Target, a DNA-binding response regulator from Streptomycetaceae (possibly one domain of it): MQSATLHRVPHEGAAAPPAPQPAVGLLAPEEQRLLLLLADGLPLDAIARRLCTSSRTLRRRIRVLCDRIGVRTPLQAAVWAARRGLI

Starting design, a 92-residue minibinder: SSELFRINDNLLLLIVAEGHRFDVYFQDKNGNVLSAFGLGVFPGMPFEELESAAVSELRKAARKFGISESLLQQIIEAVREELRKHLDKVRQ

Predicted structure:
């Protein structure tokens, strides 16, 4: 009577299938790094230089992140992450 | 690390925890991916939020594949255990 039981299977090889898309509401490493710099109080231009990207690209990434987590401003995104222990 | 489990004759569960990712795959008996989800895992993340996200995705899969509640609870416990281990490792 083991048909309704989950059991571990030995397997060889470490080849994983392609990674699926991340679940909603979690931060990619790049997003975490960005929010840490915002929380440190750096202005956007300084963050862009630190990350070797343009200010235009950085603002777009921030907007995408804000939209994804449901906040309106970079400050709100940093607070959102800090309250959840993500930074 | 990776862990493979058999759910039933036609369905396997593969958990792959590497770096800042925790990926869960439902596979047929031949290893073809039928459904999957992933989580980003970082040192400061509360386990409860990761767990809640994982459980939500597992319940969706259980509805899709007709997995009984009893078996779903076993799957949740296996995923919870692997997720805890991975978060602890990321925090080191």
């Amino acid at each position: 009577m083991q048909s309704a039981t989950l059991h571990r299977v030995p397997h060889e090889g470490a080849a994983a299938p392609p990674a699926p898309q991340p679940a909603v509401g979690l931060l990619a490493p790049e997003e975490q790094r960005l929010l840490l710099l915002l929380a440190d109080g750096l202005p956007l231009d300084a963050i862009a230089r630190r990350l070797c990207t343009s200010s235009r690209t950085l603002r777009r990434r921030i907007r995408v992140l804000c939209d994804r987590i449901g906040v309106r401003t970079p400050l709100q995104a940093a607070v959102w992450a800090a309250r959840r222990g993500l930074i | 690390s990776s862990e493979l489990f058999r759910i039933n004759d036609n369905l396997l569960l593969l958990i792959v925890a590497e770096g800042h990712r925790f990926d869960v795959y439902f596979q047929d008996k031949n290893g073809n991916v039928l459904s999957a989800f992933g989580l980003g895992v970082f040192p400061g993340m509360p386990f409860e939020e990761l767990e809640s996200a994982a459980v939500s995705e597992l319940r969706k899969a259980a509805r899709k594949f007709g997995i009984s509640e009893s078996l779903l609870q076993q799957i949740i416990e296996a995923v919870r255990e692997e997720l805890r281990k991975h978060l602890d490792k990321v925090r080191q």

The site runs along the target's proline-rich N-terminal stretch, past its Leu26 and into a helix, and includes a patch around its Arg84 and Leu86. The binder meets it with four strands, two helices and their loops. Below, residues are the binder's unless assigned to the target. All structures are modelled, and every effect on binding is a computed judgment, not a measurement.

Would Phe5 to Ala with Pro43 to Val make a stronger or weaker candidate?

Neither; predicted binding is about equal, so the start remains the working design. On strand 1, Ala5 still touches target Leu6 and Arg8 but loses target His7. Loop position 43 makes no steady contact either way. New contacts elsewhere, including a backbone hydrogen bond from Gly38 to target Gln21, may offset the loss.

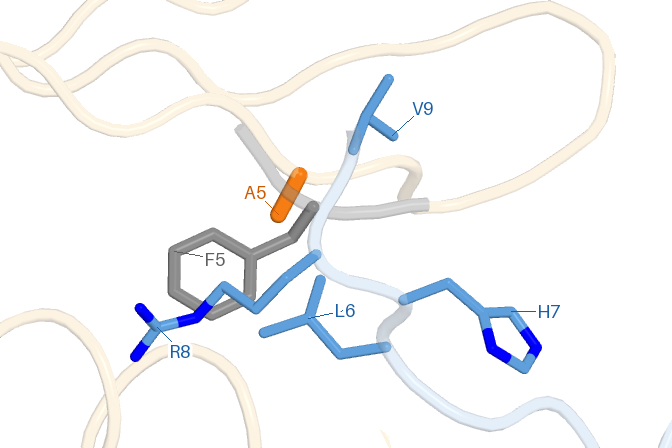
Phe5 to Ala beside target Leu6, His7 and Arg8, with the old side chain gray, the new one orange and target residues blue. In every panel, a dashed line is a polar contact in that particular model; only those that persist from model to model count as bonds in the text.

Briefly, what do Ala36 to Gly and Pro43 to Leu do to binding?

They improve it in the prediction, and both are kept. On strand 4, Ala36 rested against target Pro20, which glycine only grazes. Losing the methyl may let the strand settle closer: Phe37 now meets target Ala23, and Gly38 bonds to the backbone of target Gln21. Leu43 finds no steady partner, though this round cannot separate the substitutions.

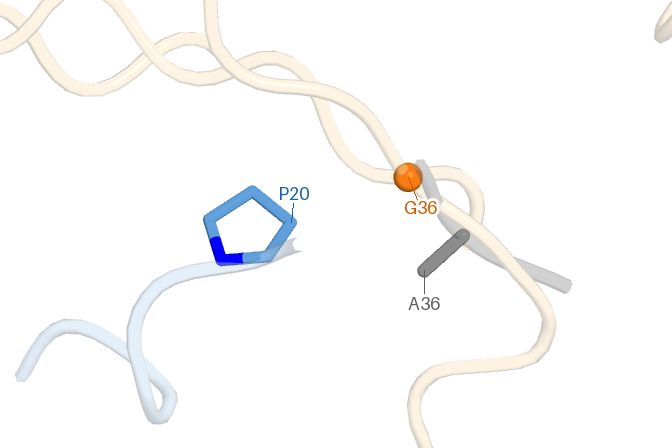
Ala36 to Gly beside target Pro20.

Pick the word for binding after Met45 to Arg: stronger or weaker?

Weaker, as modelled. This loop methionine lies against target Leu86. Arginine instead touches target Trp80 and brings its positive charge near target Arg68, probably trading a useful nonpolar contact for repulsion. Met45 stays.

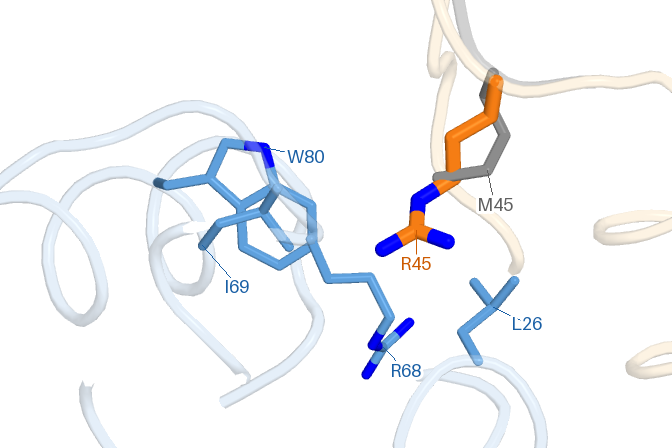
Met45 to Arg near target Arg68 and Trp80, with the old binder laid onto the new pose.

Would Arg21 to His with Ala53 to Lys be a stronger or weaker candidate?

Far weaker, by prediction, and both are dropped. Arg21, on strand 3, touched target Pro29 and formed a salt bridge with target Glu30; Ala53, on helix 1, touched target Leu26. The variant cannot be placed reliably. Losing the bridge or putting lysine near target Arg84 could each be responsible.

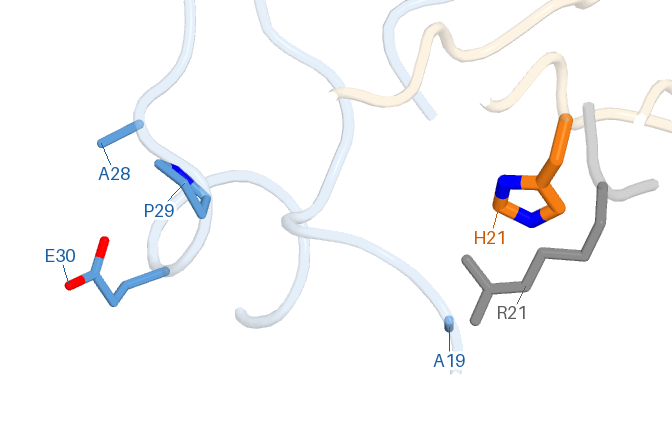
Arg21 to His near target Pro29 and Glu30.

What about Arg6 to Ile with Gly38 to Asp?

The pair greatly impairs predicted binding, leaves no dependable pose and is discarded. Both original residues bonded backbone to backbone, Arg6 with target His7 and Gly38 with target Gln21 and Ala23. Aspartate may not fit where glycine approached so closely, but isoleucine could also contribute.

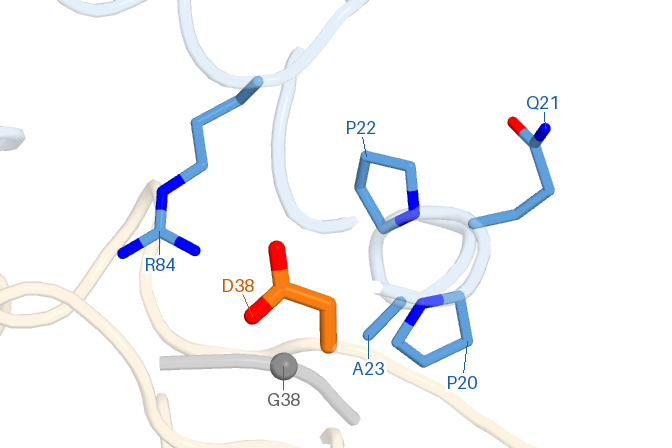
Gly38 to Asp near target Gln21, Pro22 and Ala23.

Stronger or weaker with Glu3 to Arg?

Neither; the prediction is about level, and Glu3 stays. Its salt bridge from strand 1 to target Arg8 gives way to contact between like charges. That this costs so little suggests the bridge is not essential.

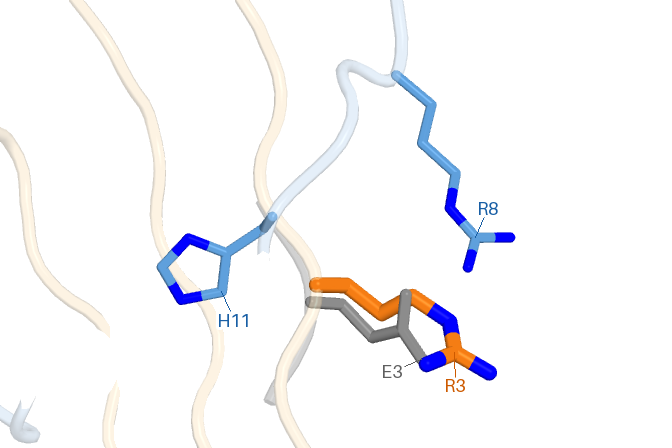
Glu3 to Arg near target Arg8 and His11.

Would Phe5 to Leu give a stronger or weaker candidate?

Weaker, the modelling suggests, so Phe5 remains. Leucine keeps contact with target Leu6 and Arg8 but misses target His7. Alanine lost the same contact without a penalty, although alongside another substitution in an earlier design, so the contacts do not fully explain this result.

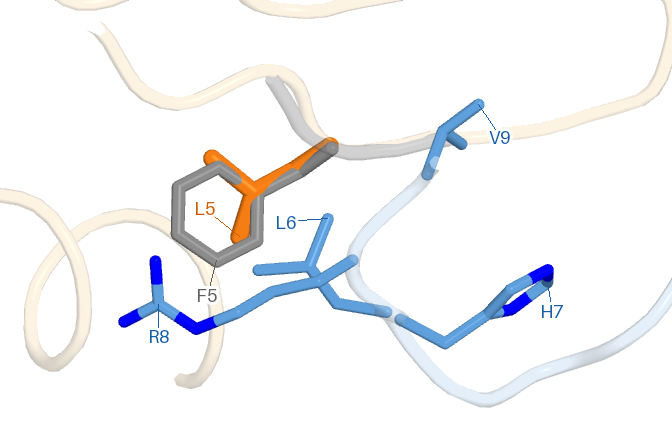
Phe5 to Leu beside target Leu6, His7 and Arg8.

How do Ile7 to Thr and Ile75 to Lys affect binding?

They impair it severely in the prediction, and neither is kept. Ile75, on helix 2, pressed against target Leu6, which Ile7 brushed from strand 1. No trustworthy complex emerges. Polar and charged replacements plausibly spoil the shelter around that leucine, or the binder's own core.

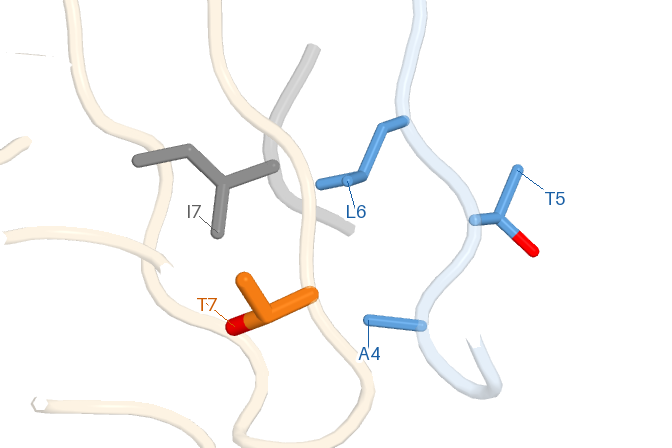
Ile7 to Thr near target Ala4, Thr5 and Leu6.

Which word fits Leu39 to Phe with Gln74 to Arg: stronger or weaker?

Stronger, as computed, and both join the working design. Phe39 keeps strand 4 against target Leu26 with a larger nonpolar surface, while Gly40 gains a backbone hydrogen bond to target Leu27. On helix 2, Arg74 loses glutamine's hydrogen bonds to the backbone of target Ala4 and Leu6. The gain may lie along the strand, but neither substitution is tested alone.

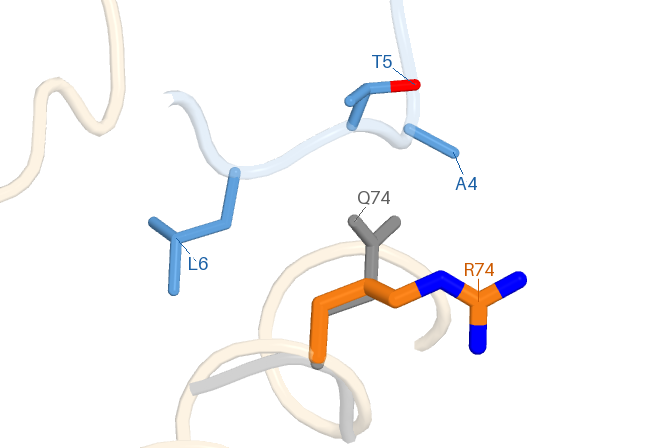
Gln74 to Arg near target Ala4, Thr5 and Leu6.

Would Val33 to Phe with Leu71 to Val be stronger or weaker?

Neither; it is predicted to be equivalent and is not adopted. Loop residue 33 loses its hold on target Pro17, and the shorter Val71 on helix 2 hardly reaches target Ala4. Both contacts appear dispensable.

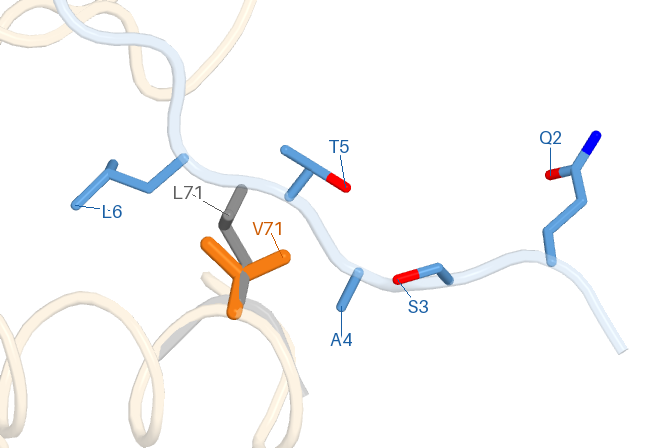
Leu71 to Val near target Gln2 through Leu6.

Briefly, Ala53 to Glu and binding?

It improves the predicted binding and is carried forward. Glutamate retains contact with target Leu26, adds target Gly25 and forms a salt bridge with target Arg84, as Glu49 now does too. A negative charge seems to suit this spot, consistent with the poor result of the pair containing Lys53.

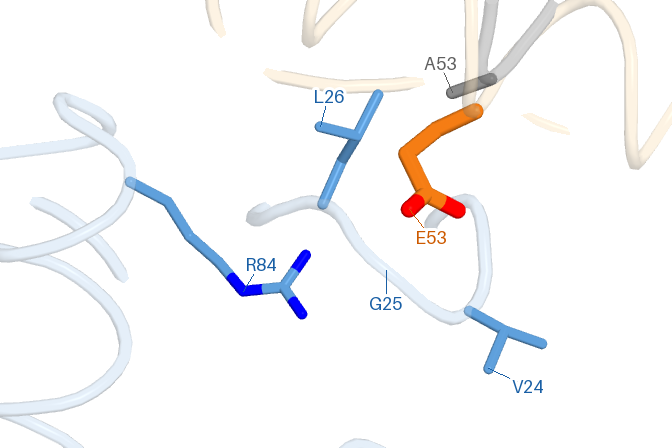
Ala53 to Glu near target Gly25, Leu26 and Arg84.

Is binding stronger or weaker with Gly36 to Asp?

Far weaker, by prediction, so glycine stays. It only skimmed target Pro20 and Gln21, and with aspartate the binder has no convincing placement. There is probably no room for a charged side chain against the proline ring.

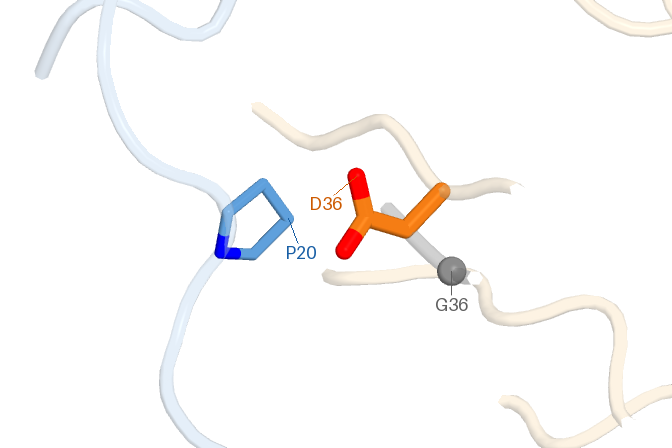
Gly36 to Asp beside target Pro20.

Would Glu49 to Thr make a stronger or weaker candidate?

Stronger, the modelling indicates, and it enters the working design. This helix 1 position gives up its salt bridge with target Arg84, and threonine only brushes target Leu26, Arg84 and Leu86. The contacts do not explain the gain; perhaps Glu53 makes a second nearby acid unhelpful.

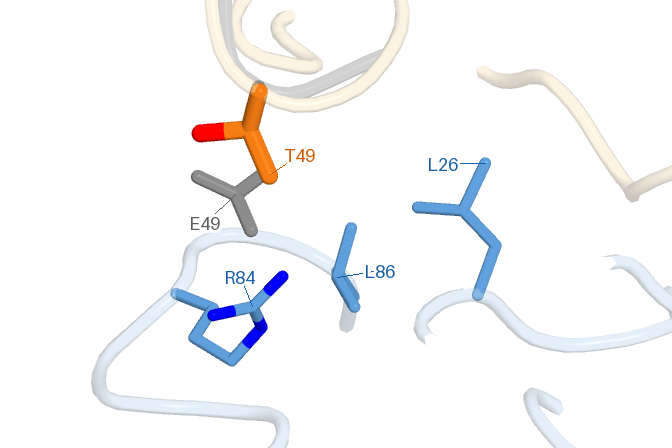
Glu49 to Thr near target Leu26, Arg84 and Leu86.

What does Gly36 to Ala do to binding?

It sharply impairs predicted binding and is rejected. Alanine restores the original contact with target Pro20, yet even a methyl seems enough to obstruct the fit. This isolated reversal supports glycine as the source of the earlier paired gain: more contact is not always better.

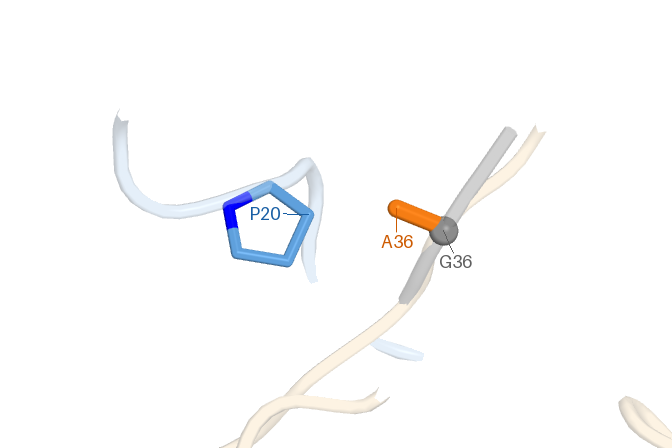
Gly36 to Ala beside target Pro20.

Stronger or weaker with Phe42 to Ser and Leu43 to Pro?

Stronger, as predicted, and both are kept. The loop's Phe42 lay against target Gln32, Leu86 and Ile87; serine instead hydrogen-bonds to that glutamine. Position 43 still has no lasting contact, though proline may stiffen the loop. Either substitution could account for the gain.

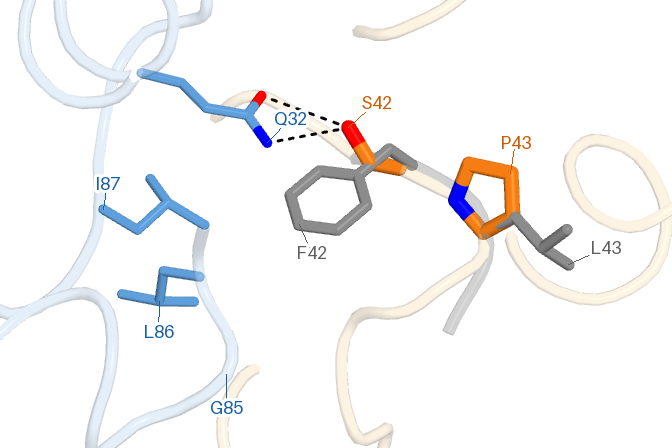
Phe42 to Ser and Leu43 to Pro, with target Gln32, Leu86 and Ile87.

Would Glu57 to Ala with Lys60 to Glu be a stronger or weaker candidate?

Neither; computed binding is similar, and the working design stands. Glu57 touched target Ala23 and bonded to the backbone of target Val24, which Lys60 grazed. Neither replacement engages the target steadily, suggesting this part of helix 1 contributes little.

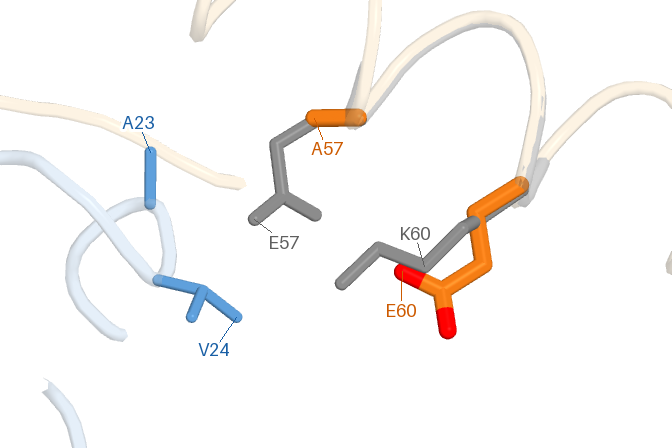
Glu57 to Ala and Lys60 to Glu near target Ala23 and Val24.

And the effect of Leu50 to Met with Leu71 to Ser?

Essentially none is predicted, so both leucines stay. Met50 on helix 1 scarcely reaches target Leu26, and Ser71 lets go of target Leu6. Arg74 may compensate by settling against target Ala4 and Leu6 and bonding to the backbone of target Ser3.

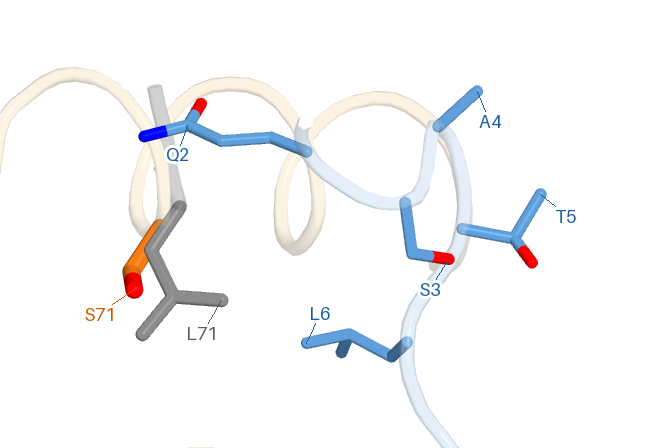
Leu71 to Ser near target Ser3, Ala4 and Leu6.

Pick the word for Phe37 to Tyr: stronger or weaker?

Neither; modelled binding is about equal, and Phe37 stays. This strand 4 ring exchanges contact with target Ala23 for light touches on target Pro20 and Gln21. The added hydroxyl brings no evident benefit.

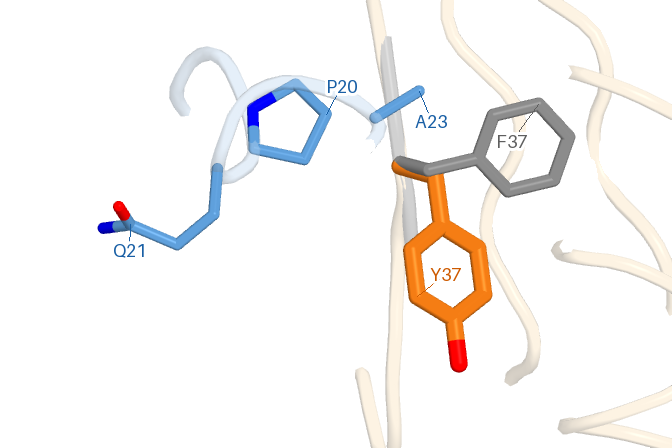
Phe37 to Tyr near target Pro20, Gln21 and Ala23.

The best design overall carries Ala36 to Gly, Leu39 to Phe, Phe42 to Ser, Glu49 to Thr, Ala53 to Glu and Gln74 to Arg. It is predicted to bind far better than the start, with a confidently modelled interface.

Its sequence: SSELFRINDNLLLLIVAEGHRFDVYFQDKNGNVLSGFGFGVSPGMPFETLESEAVSELRKAARKFGISESLLQRIIEAVREELRKHLDKVRQ

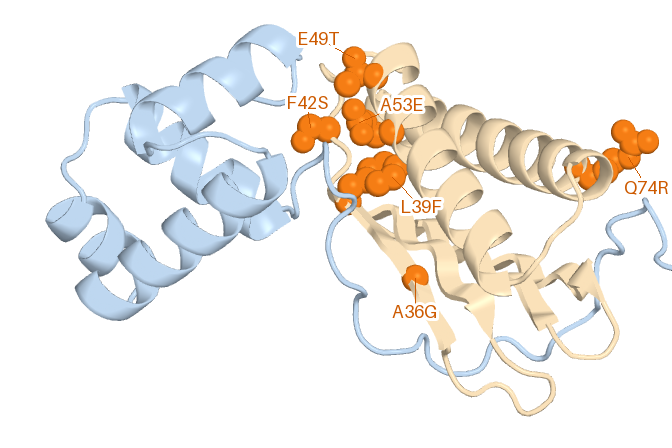
The final complex, with the target pale blue, the binder pale orange and side chains that differ from the start as orange spheres.

What does this target want from a binder?

The predictions favor strands that pair with its extended backbone: Leu4 and Arg6 with target Val9 and His7, and Gly38 and Gly40 with target Gln21, Ala23 and Leu27. The clearest preferences are glycine at 36 beside target Pro20, glutamate at 53 facing target Arg84, threonine over a second acid at 49, and phenylalanine over leucine at 5.

They also favor nonpolar side chains against the target's leucines: Met45 at target Leu86 and, on evidence from paired substitutions only, Phe39 at target Leu26 and Ile75 at target Leu6. Ser42, bonding to target Gln32, likewise has support only as part of a pair. The modelling argues against adding a side chain at 36 or a positive charge at 45 and, less certainly, against aspartate at 38, lysine at 53, and polar residues at 7 and 75.